# Stepwise mutation of a minibinder against a Peptoniphilus DUF6440 protein

The target was a DUF6440 domain-containing protein from Peptoniphilus, and the sequence used may represent one domain of it. The site comprised a face formed by β-strands, neighbouring loops and a helix near the C-terminus.

Target sequence: MFKDKDDKRFIKIFKERAFTESMEILLDTETGVNYLYVGAGYGMGITPLLGPDGKVVVSSQREIENYKERM

Starting minibinder (81 residues, three helices): DELAKKFIRRAIKLLKQGPPSETIKKIIDFLFDAQLYLDKLEEVEEEGEEEDEEELDDLDDEAYDAFFAKLAKFDAWLAQQ

This is the structural model for those sequences.
Amino acid sequence: MFKDKDDKRFIKIFKERAFTESMEILLDTETGVNYLYVGAGYGMGITPLLGPDGKVVVSSQREIENYKERM
Amino acid sequence: DELAKKFIRRAIKLLKQGPPSETIKKIIDFLFDAQLYLDKLEEVEEEGEEEDEEELDDLDDEAYDAFFAKLAKFDAWLAQQ
Repeated sequence: MFKDKDDKRFIKIFKERAFTESMEILLDTETGVNYLYVGAGYGMGITPLLGPDGKVVVSSQREIENYKERM
Repeated sequence: DELAKKFIRRAIKLLKQGPPSETIKKIIDFLFDAQLYLDKLEEVEEEGEEEDEEELDDLDDEAYDAFFAKLAKFDAWLAQQ
């Protein structure tokens, strides 16, 4: 019963590709937390995606399942 | 496809403006659909030399209609914001 290697905990919601930099949004399917990942030639960073109130943008279980169905 | 890319750029610009969290979730939901649509088209184009190009045309009708409906819904929602 060990087939869970293909179950991705973190799914890529979106990736913007630019010449010198990239931006990705990742969804943690265990917690619902969305992450903002920014890559550039000189480095990279990742942070939980925050709303204007400083709180993490969290997707509900239903929203997570909906993403998985569309994949 | 230029239309999809145009709305992706607009969605990213809106995301950078720091909207409320429920608005953020609607924006990233649209970005997900737009990326899926473009990835499907890009995947077929890269592999189309080995596969039948006529299959690309058939997929475009249904995939385009589905994505266009979502795009139109997102655009209308933006007008309310």

All structures and binding changes described here were computational predictions, and none was measured experimentally.

In the starting model, binder Ile8 and Ile12 on helix 1 and Leu31 and Gln35 on helix 2 gathered around target Phe14 on the strand face. Helix 2 also reached target Val57 in a loop, through Ile24 and Lys25, and Arg70 on the target helix, through Asp29, Phe32, Asp33 and Leu36. Each step introduced mutations into the best binder so far, termed the working design, and was compared with it.

## Step 1. Phe32Tyr and Asp33Gln

The predicted effect of Phe32Tyr with Asp33Gln was to reduce binding greatly. On helix 2, Phe32 had nestled among target Ile13, Tyr67, Arg70 and Met71, while Asp33 formed a salt bridge with Arg70. The variant could not be placed reliably on the target and was discarded. Burying a hydroxyl, removing a charge, or both may have been responsible.

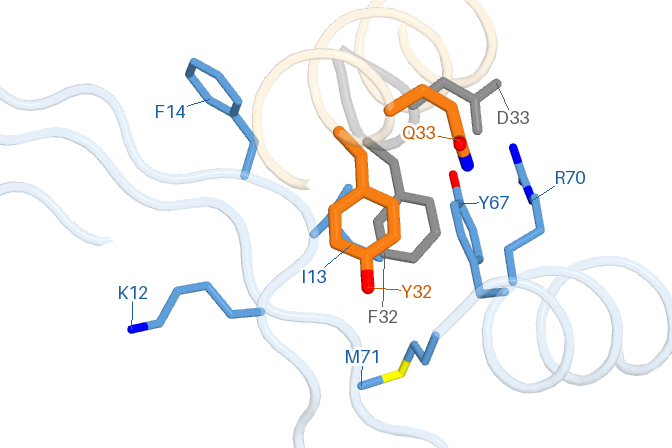
Phe32Tyr and Asp33Gln overlaid on the earlier pose, with old side chains gray, new ones orange and target residues, including Ile13, Tyr67 and Arg70, blue. Each close-up shows one of several predicted models, with close polar atoms joined by dashes; the text goes by what most predictions agree on, which may be fewer bonds.

## Step 2. Pro19Asn and Leu31Lys

In the Pro19Asn/Leu31Lys variant, modelled recognition of the target was much poorer. Binder loop residue Pro19 had only grazed target Pro52, whereas Leu31 lay against target Phe14. No dependable complex emerged. A charged lysine plausibly suited this hydrophobic contact poorly, although losing proline could also have loosened the loop.

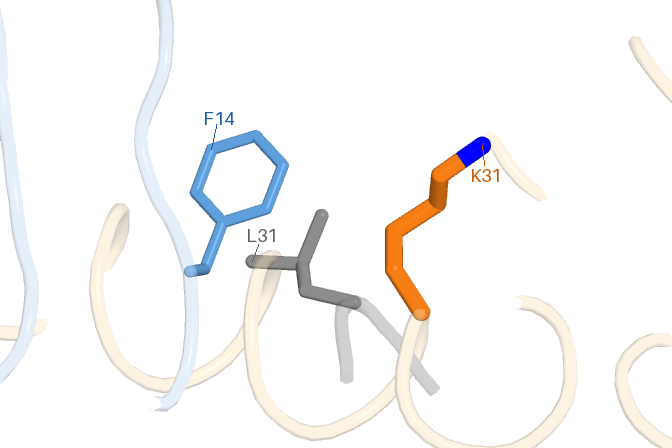
Leu31Lys overlaid on the earlier pose beside target Phe14.

## Step 3. Leu15Phe and Leu36Asn

For this binder, Leu15Phe with Leu36Asn was predicted to hinder binding severely. Leu15 on helix 1 had made marginal contact with target Ile25, and Leu36 had rested against target Arg70. The variant's position was uncertain. Phenylalanine may have crowded the strand face, or the polar asparagine may have covered the arginine's aliphatic stem less well.

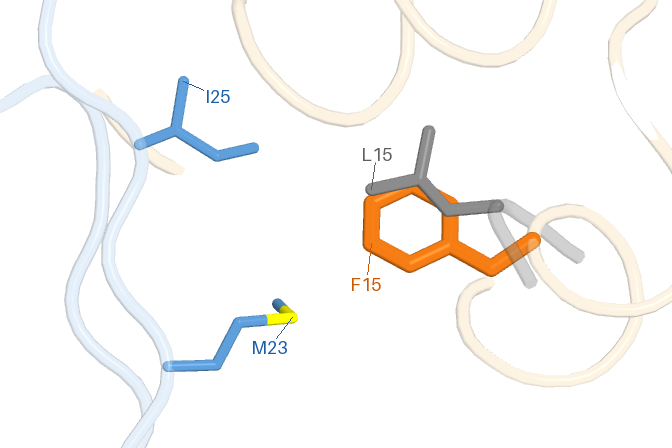
Leu15Phe overlaid on the earlier pose near target Met23 and Ile25.

## Step 4. Ile24Met and Asp33Tyr

Checked in silico, Ile24Met with Asp33Tyr appeared to be a major downgrade. Ile24 had fitted against target Leu49 and Val57, and Asp33 had paired with target Arg70. No binding mode was assigned with confidence. Tyrosine could not supply the negative charge, and flexible methionine may have matched the loop less well than isoleucine.

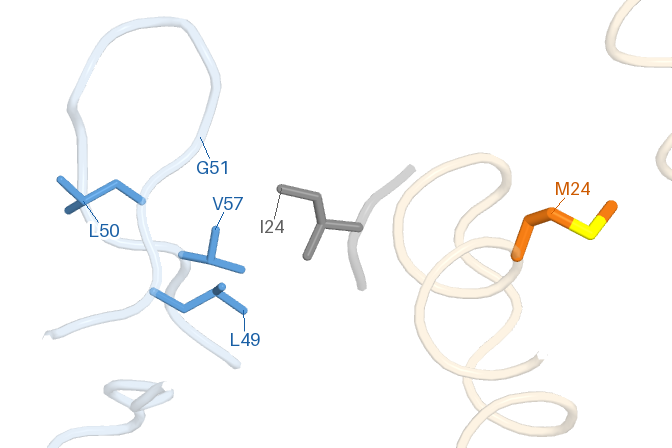
Ile24Met overlaid on the earlier pose near target Leu49 and Val57.

## Step 5. Asp29Pro and Asp33Phe

This step concerned Asp29Pro and Asp33Phe, which badly hurt predicted binding. Both aspartates had formed salt bridges with target Arg70, and the variant lacked a well-defined placement. Besides removing these charges, the pair put proline inside helix 2, where its missing amide hydrogen could have disturbed the backbone.

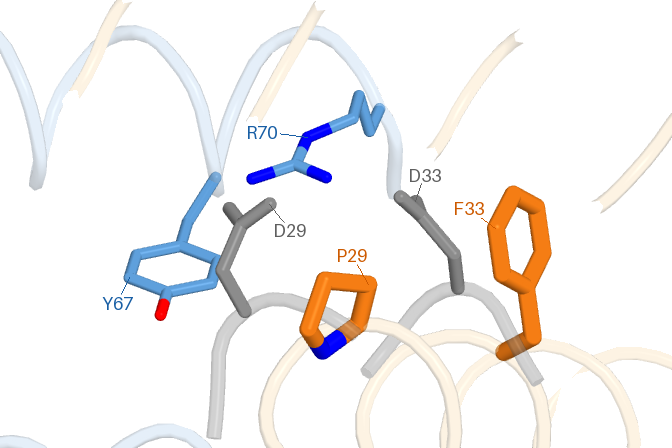
Asp29Pro and Asp33Phe overlaid on the earlier pose near target Tyr67 and Arg70.

## Step 6. Ile24Thr and Asp29Met

What Ile24Thr with Asp29Met did to computed binding was to lower it sharply. Threonine offered less hydrophobic surface where Ile24 had met target Leu49 and Val57, and methionine could not reproduce the salt bridge to target Arg70. Either loss might explain why no credible complex was obtained.

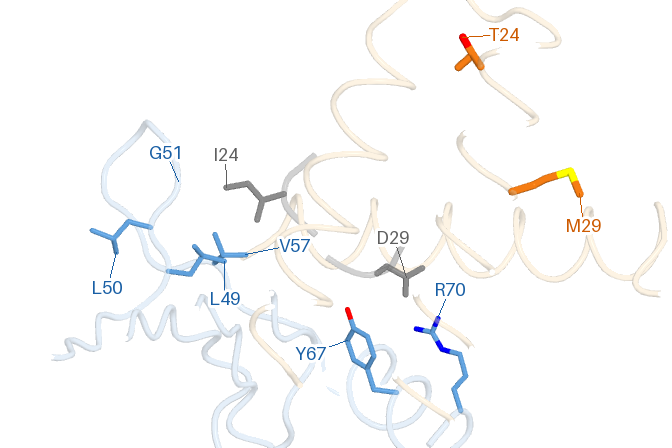
Ile24Thr and Asp29Met overlaid on the earlier pose near target Leu49, Val57 and Arg70.

## Step 7. Ile24Leu and Gln35Arg

With Ile24Leu and Gln35Arg, predicted recognition was far weaker. The original residues had contacted the target loop and target Phe14, respectively, but the new contacts could not be established. Leucine preserved hydrophobicity while altering shape, and arginine may have been repelled by nearby target Lys12 and Lys15.

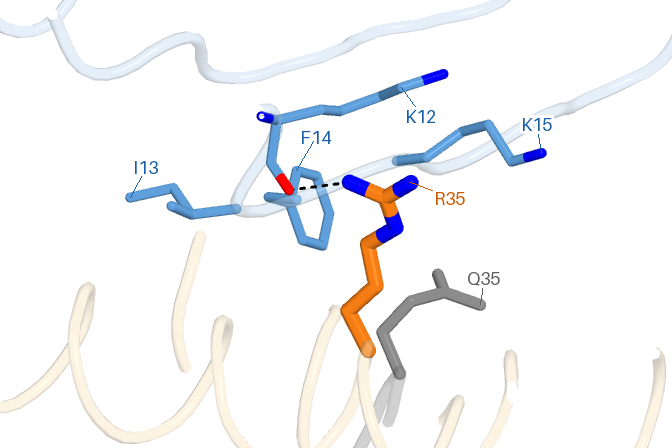
Gln35Arg with target Lys12, Ile13, Phe14 and Lys15.

## Step 8. Asp29Ser and Phe32Tyr

Asp29Ser with Phe32Tyr hindered modelled binding. Serine removed a salt bridge to target Arg70, tyrosine added a hydroxyl to the ring that had lain by target Ile13 and Tyr67, and the resulting arrangement was unreliable. The decline was milder than in step 1, suggesting that, alongside Tyr32, Asp29Ser cost less than Asp33Gln.

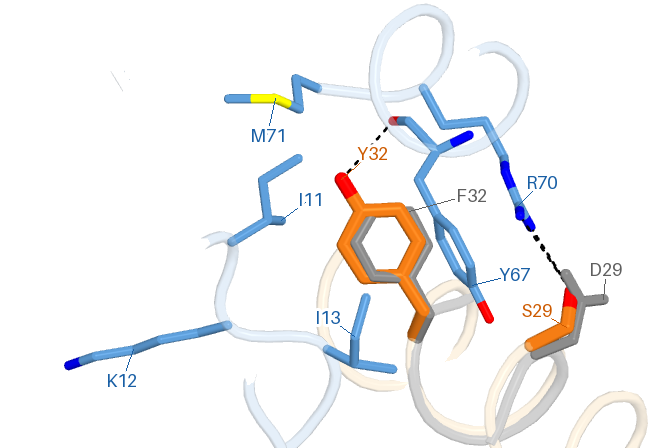
Phe32Tyr and Asp29Ser with target Ile13, Tyr67, Arg70 and Met71.

## Step 9. Lys25His and Leu31Tyr

On computational assessment, Lys25His with Leu31Tyr looked like a steep downgrade. Lys25 had lain along target Val57, hydrogen-bonded to the Val58 backbone and formed a salt bridge with Glu63. The variant found no convincing orientation. Histidine, shorter and mostly neutral, probably could not fill these roles, and tyrosine may have been too bulky beside target Phe14.

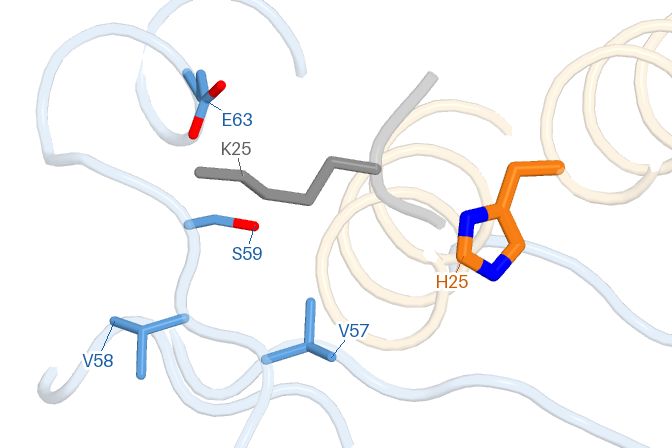
Lys25His overlaid on the earlier pose near target Val57, Val58 and Glu63.

## Step 10. Leu15Phe and Phe32Ile

Next came Leu15Phe and Phe32Ile, which greatly harmed expected binding. Isoleucine removed the broad ring that had spanned target Ile13 and the target helix, while phenylalanine added bulk near target Ile25. The complex was too uncertain to interpret. Leu15Phe had also featured in step 3, but was never assessed alone.

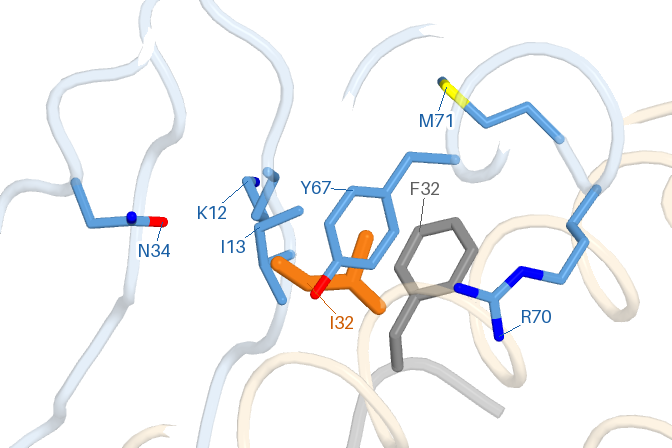
Phe32Ile overlaid on the earlier pose near target Ile13, Tyr67, Arg70 and Met71.

## Step 11. Pro20Ser and Phe32Asn

The computed effect of Pro20Ser with Phe32Asn was a large reduction in binding. Binder loop residue Pro20 had merely brushed target Pro52, so replacing the extensively engaged Phe32 with a small polar residue seemed the likelier cause. No trustworthy placement was available to test this, and the starting sequence remained the working design.

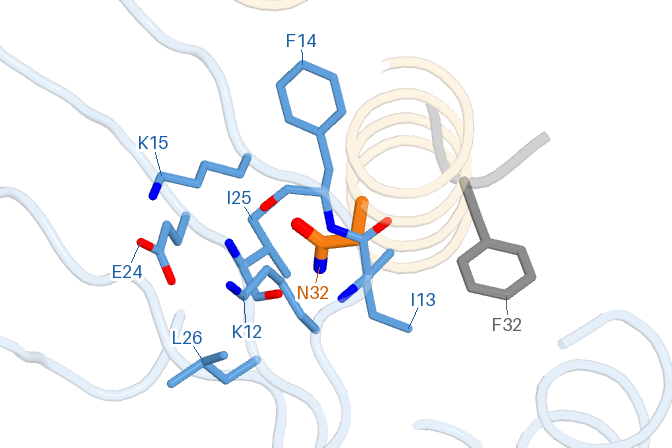
Phe32Asn overlaid on the earlier pose with target Ile13, Phe14 and Ile25.

## Step 12. Ile28Leu and Leu71Met

In the Ile28Leu/Leu71Met variant, predicted recognition of the target was better. On helix 2, Ile28 had contacted target Ile25, and Leu28 reached both Ile25 and Ile13. Binder Lys16 also gained a salt bridge with target Glu16, and binder Gln35 a contact with target Lys12. Binder position 71, on helix 3, had no persistent target contact before or after. Leucine's branching may have fitted the hydrophobic strand face better, although its contribution was not isolated. Both mutations entered the working design.

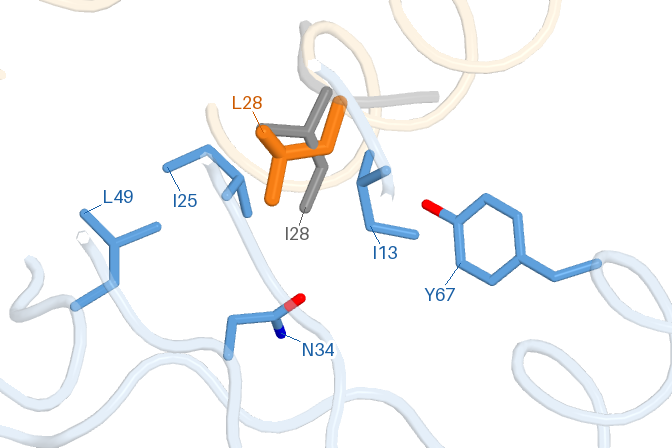
Ile28Leu with target Ile13, Ile25, Leu49 and Tyr67.

## Step 13. Phe7Leu and Asp60Glu

For this binder, Phe7Leu with Asp60Glu helped predicted binding greatly. Neither position 7 on helix 1 nor position 60 on helix 3 consistently touched the target in either form, so the contacts did not explain the gain. Altered internal packing or glutamate's greater helix propensity may have contributed. Both mutations were carried forward.

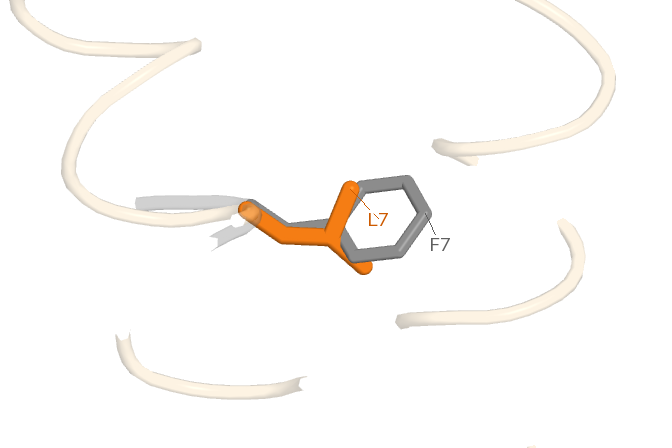
Phe7Leu, with no target residue close enough to be drawn.

## Step 14. Gly18Ile and Leu36Ile

Examined in silico, Gly18Ile with Leu36Ile appeared to be a severe downgrade. Gly18 in the binder loop had skimmed target Pro52, and Leu36 had leaned on target Arg70. The variant could not be positioned with confidence and was dropped. The loop may have needed glycine's backbone freedom, or β-branching may have suited helical position 36 poorly.

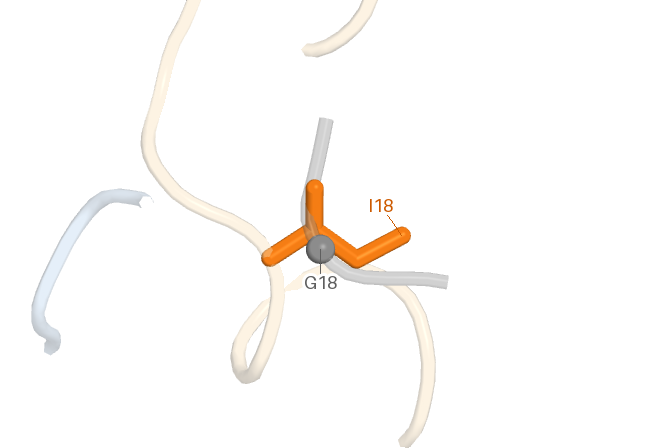
Gly18Ile overlaid on the earlier pose, with no target residue near enough to show.

## Step 15. Ile24Val and Leu31Met

This step introduced Ile24Val and Leu31Met, which strongly hurt modelled binding. Like their predecessors in the working design, Val24 contacted target Val57 and Met31 contacted target Phe14, but binder Gln35 lost its contact with target Lys12. This modest change hardly explained so large a decline, which may have reflected a need for exact side-chain shape.

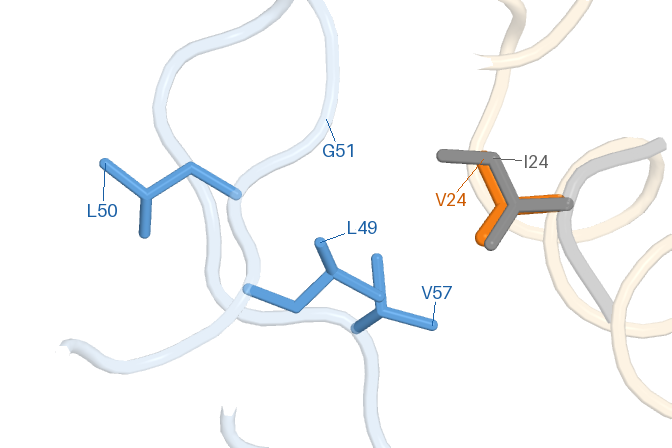
Ile24Val with target Leu49, Leu50, Gly51 and Val57.

## Step 16. Ser21Pro and Leu31Tyr

What Ser21Pro with Leu31Tyr did to predicted binding was to reduce it drastically. Ser21, at the start of helix 2, had lightly touched target Gly51, Pro52 and Val57, and Leu31 had adjoined target Phe14. As in step 9, a Tyr31 variant gave no reliable complex. This was consistent with crowding at Phe14, although proline could also have contributed.

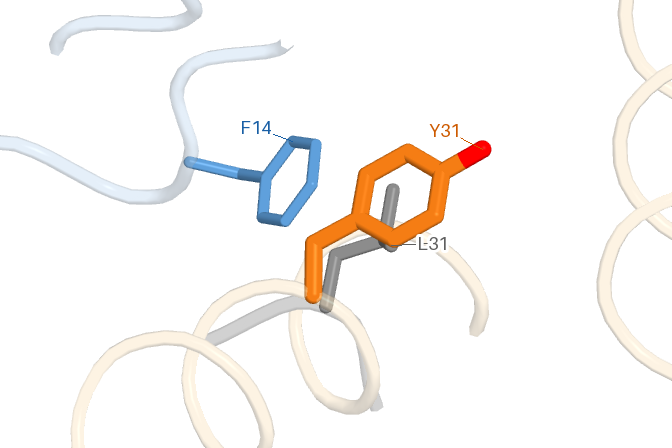
Leu31Tyr overlaid on the earlier pose beside target Phe14.

## Step 17. Leu15Val and Pro20Tyr

With Leu15Val and Pro20Tyr, computed recognition was much poorer. Leu15 had lacked a stable target contact in the working design, whereas Val15 met target Met23 and Ile25, and Tyr20 engaged target Pro52 more fully than proline had. Binder Ile12 and Phe32 gained contacts with target Met23 and Ile11, respectively. Binder Asp39 formed a salt bridge with target Arg17, and binder Glu22 no longer sat near the like-charged target Glu63. These apparently favourable changes did not account for the result, and the variant was set aside.

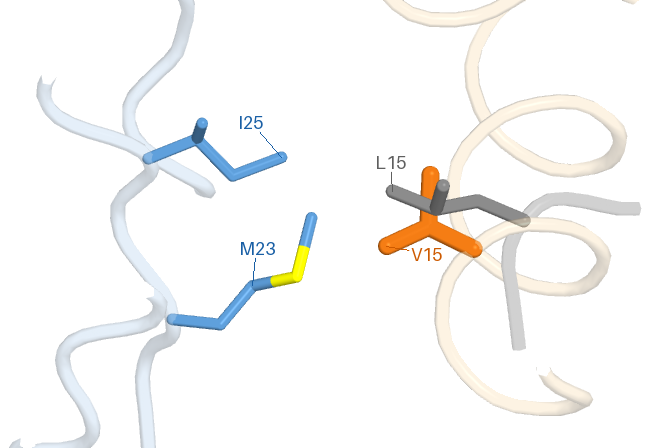
Leu15Val with target Met23 and Ile25.

## Step 18. Leu36Pro and Asp39Tyr

Leu36Pro with Asp39Tyr was expected to hinder binding severely. On helix 2 of the working design, Leu36 lay against target Arg70 and Asp39 formed a salt bridge with target Lys12. The variant's binding mode was unresolved, possibly because proline distorted the helix or because tyrosine removed the charge pair.

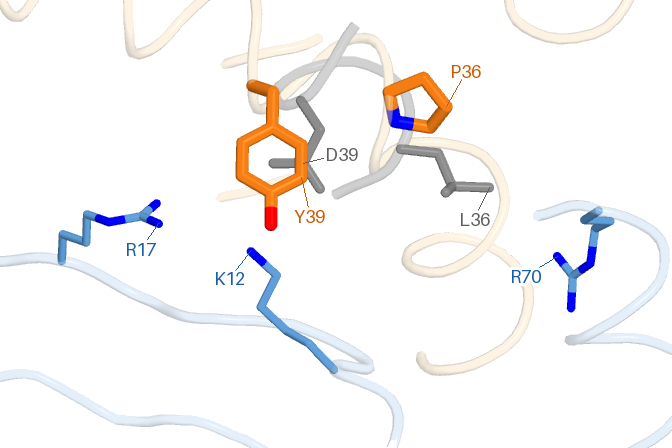
Asp39Tyr and Leu36Pro overlaid on the earlier pose near target Lys12, Arg17 and Arg70.

## Step 19. Arg10Lys and Val44Ile

Checked computationally, Arg10Lys with Val44Ile looked like an upgrade. Neither position 10 on helix 1 nor position 44 on helix 2 maintained target contact, before or after. Elsewhere, binder Asp29 gained a backbone hydrogen bond with target Arg70, and binder Lys70 no longer lay close to that like-charged arginine. A small repositioning of the helices may have been responsible. Both mutations were retained.

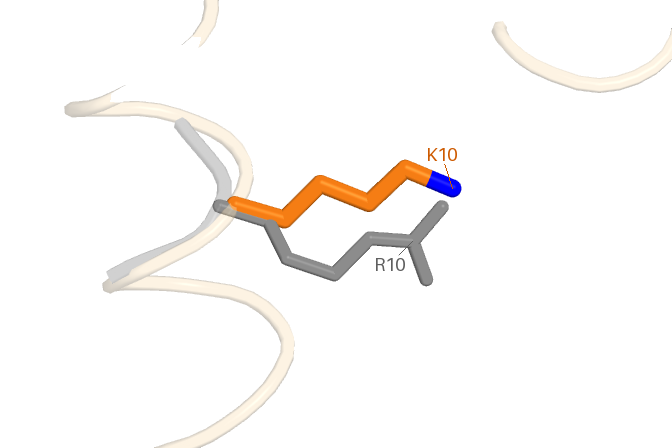
Arg10Lys, with no target residue within drawing range.

## Final design and interface preferences

The best design combined Phe7Leu, Arg10Lys, Ile28Leu, Val44Ile, Asp60Glu and Leu71Met. Its predicted binding was far better than that of the starting design, and its interface was modelled with confidence.

Final sequence: DELAKKLIRKAIKLLKQGPPSETIKKILDFLFDAQLYLDKLEEIEEEGEEEDEEELDDLEDEAYDAFFAKMAKFDAWLAQQ

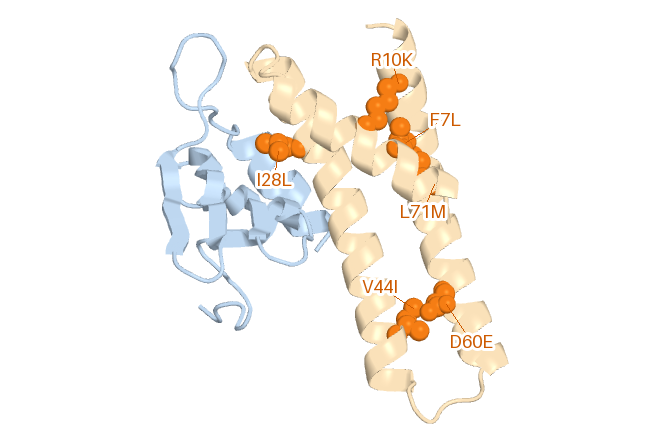
The final complex, with the target pale blue, the binder pale orange and side chains differing from the start as orange spheres.

The predictions favoured a closely fitted hydrophobic surface centred on binder helix 2. Phe32 spanned target Ile13, Tyr67, Arg70 and Met71, Leu28 covered target Ile13 and Ile25, and Ile24 met target Val57. Aliphatic Ile8, Ile12 and Leu31 surrounded target Phe14, and Leu36 lay along target Arg70.

Complementary charges bordered this surface. Binder Asp29 and Asp33 paired with target Arg70, Lys25 with target Glu63, Lys16 with target Glu16, and Asp39 with target Lys12. Binder Lys25 and Gln35 also hydrogen-bonded to the target backbone at Val58 and Lys15, respectively.

The predictions disfavoured variants that removed the acidic partners of target Arg70, replaced binder Ile24, Leu31, Phe32 or Leu36 even conservatively, put proline into helix 2, or altered the preceding loop. Because mutations came in pairs, these preferences remained inferences for any single position. Additional contacts did not guarantee better predicted binding. What the predictions favoured was preserving the central contacts and charge pairs while making modest substitutions at position 28 and away from the interface.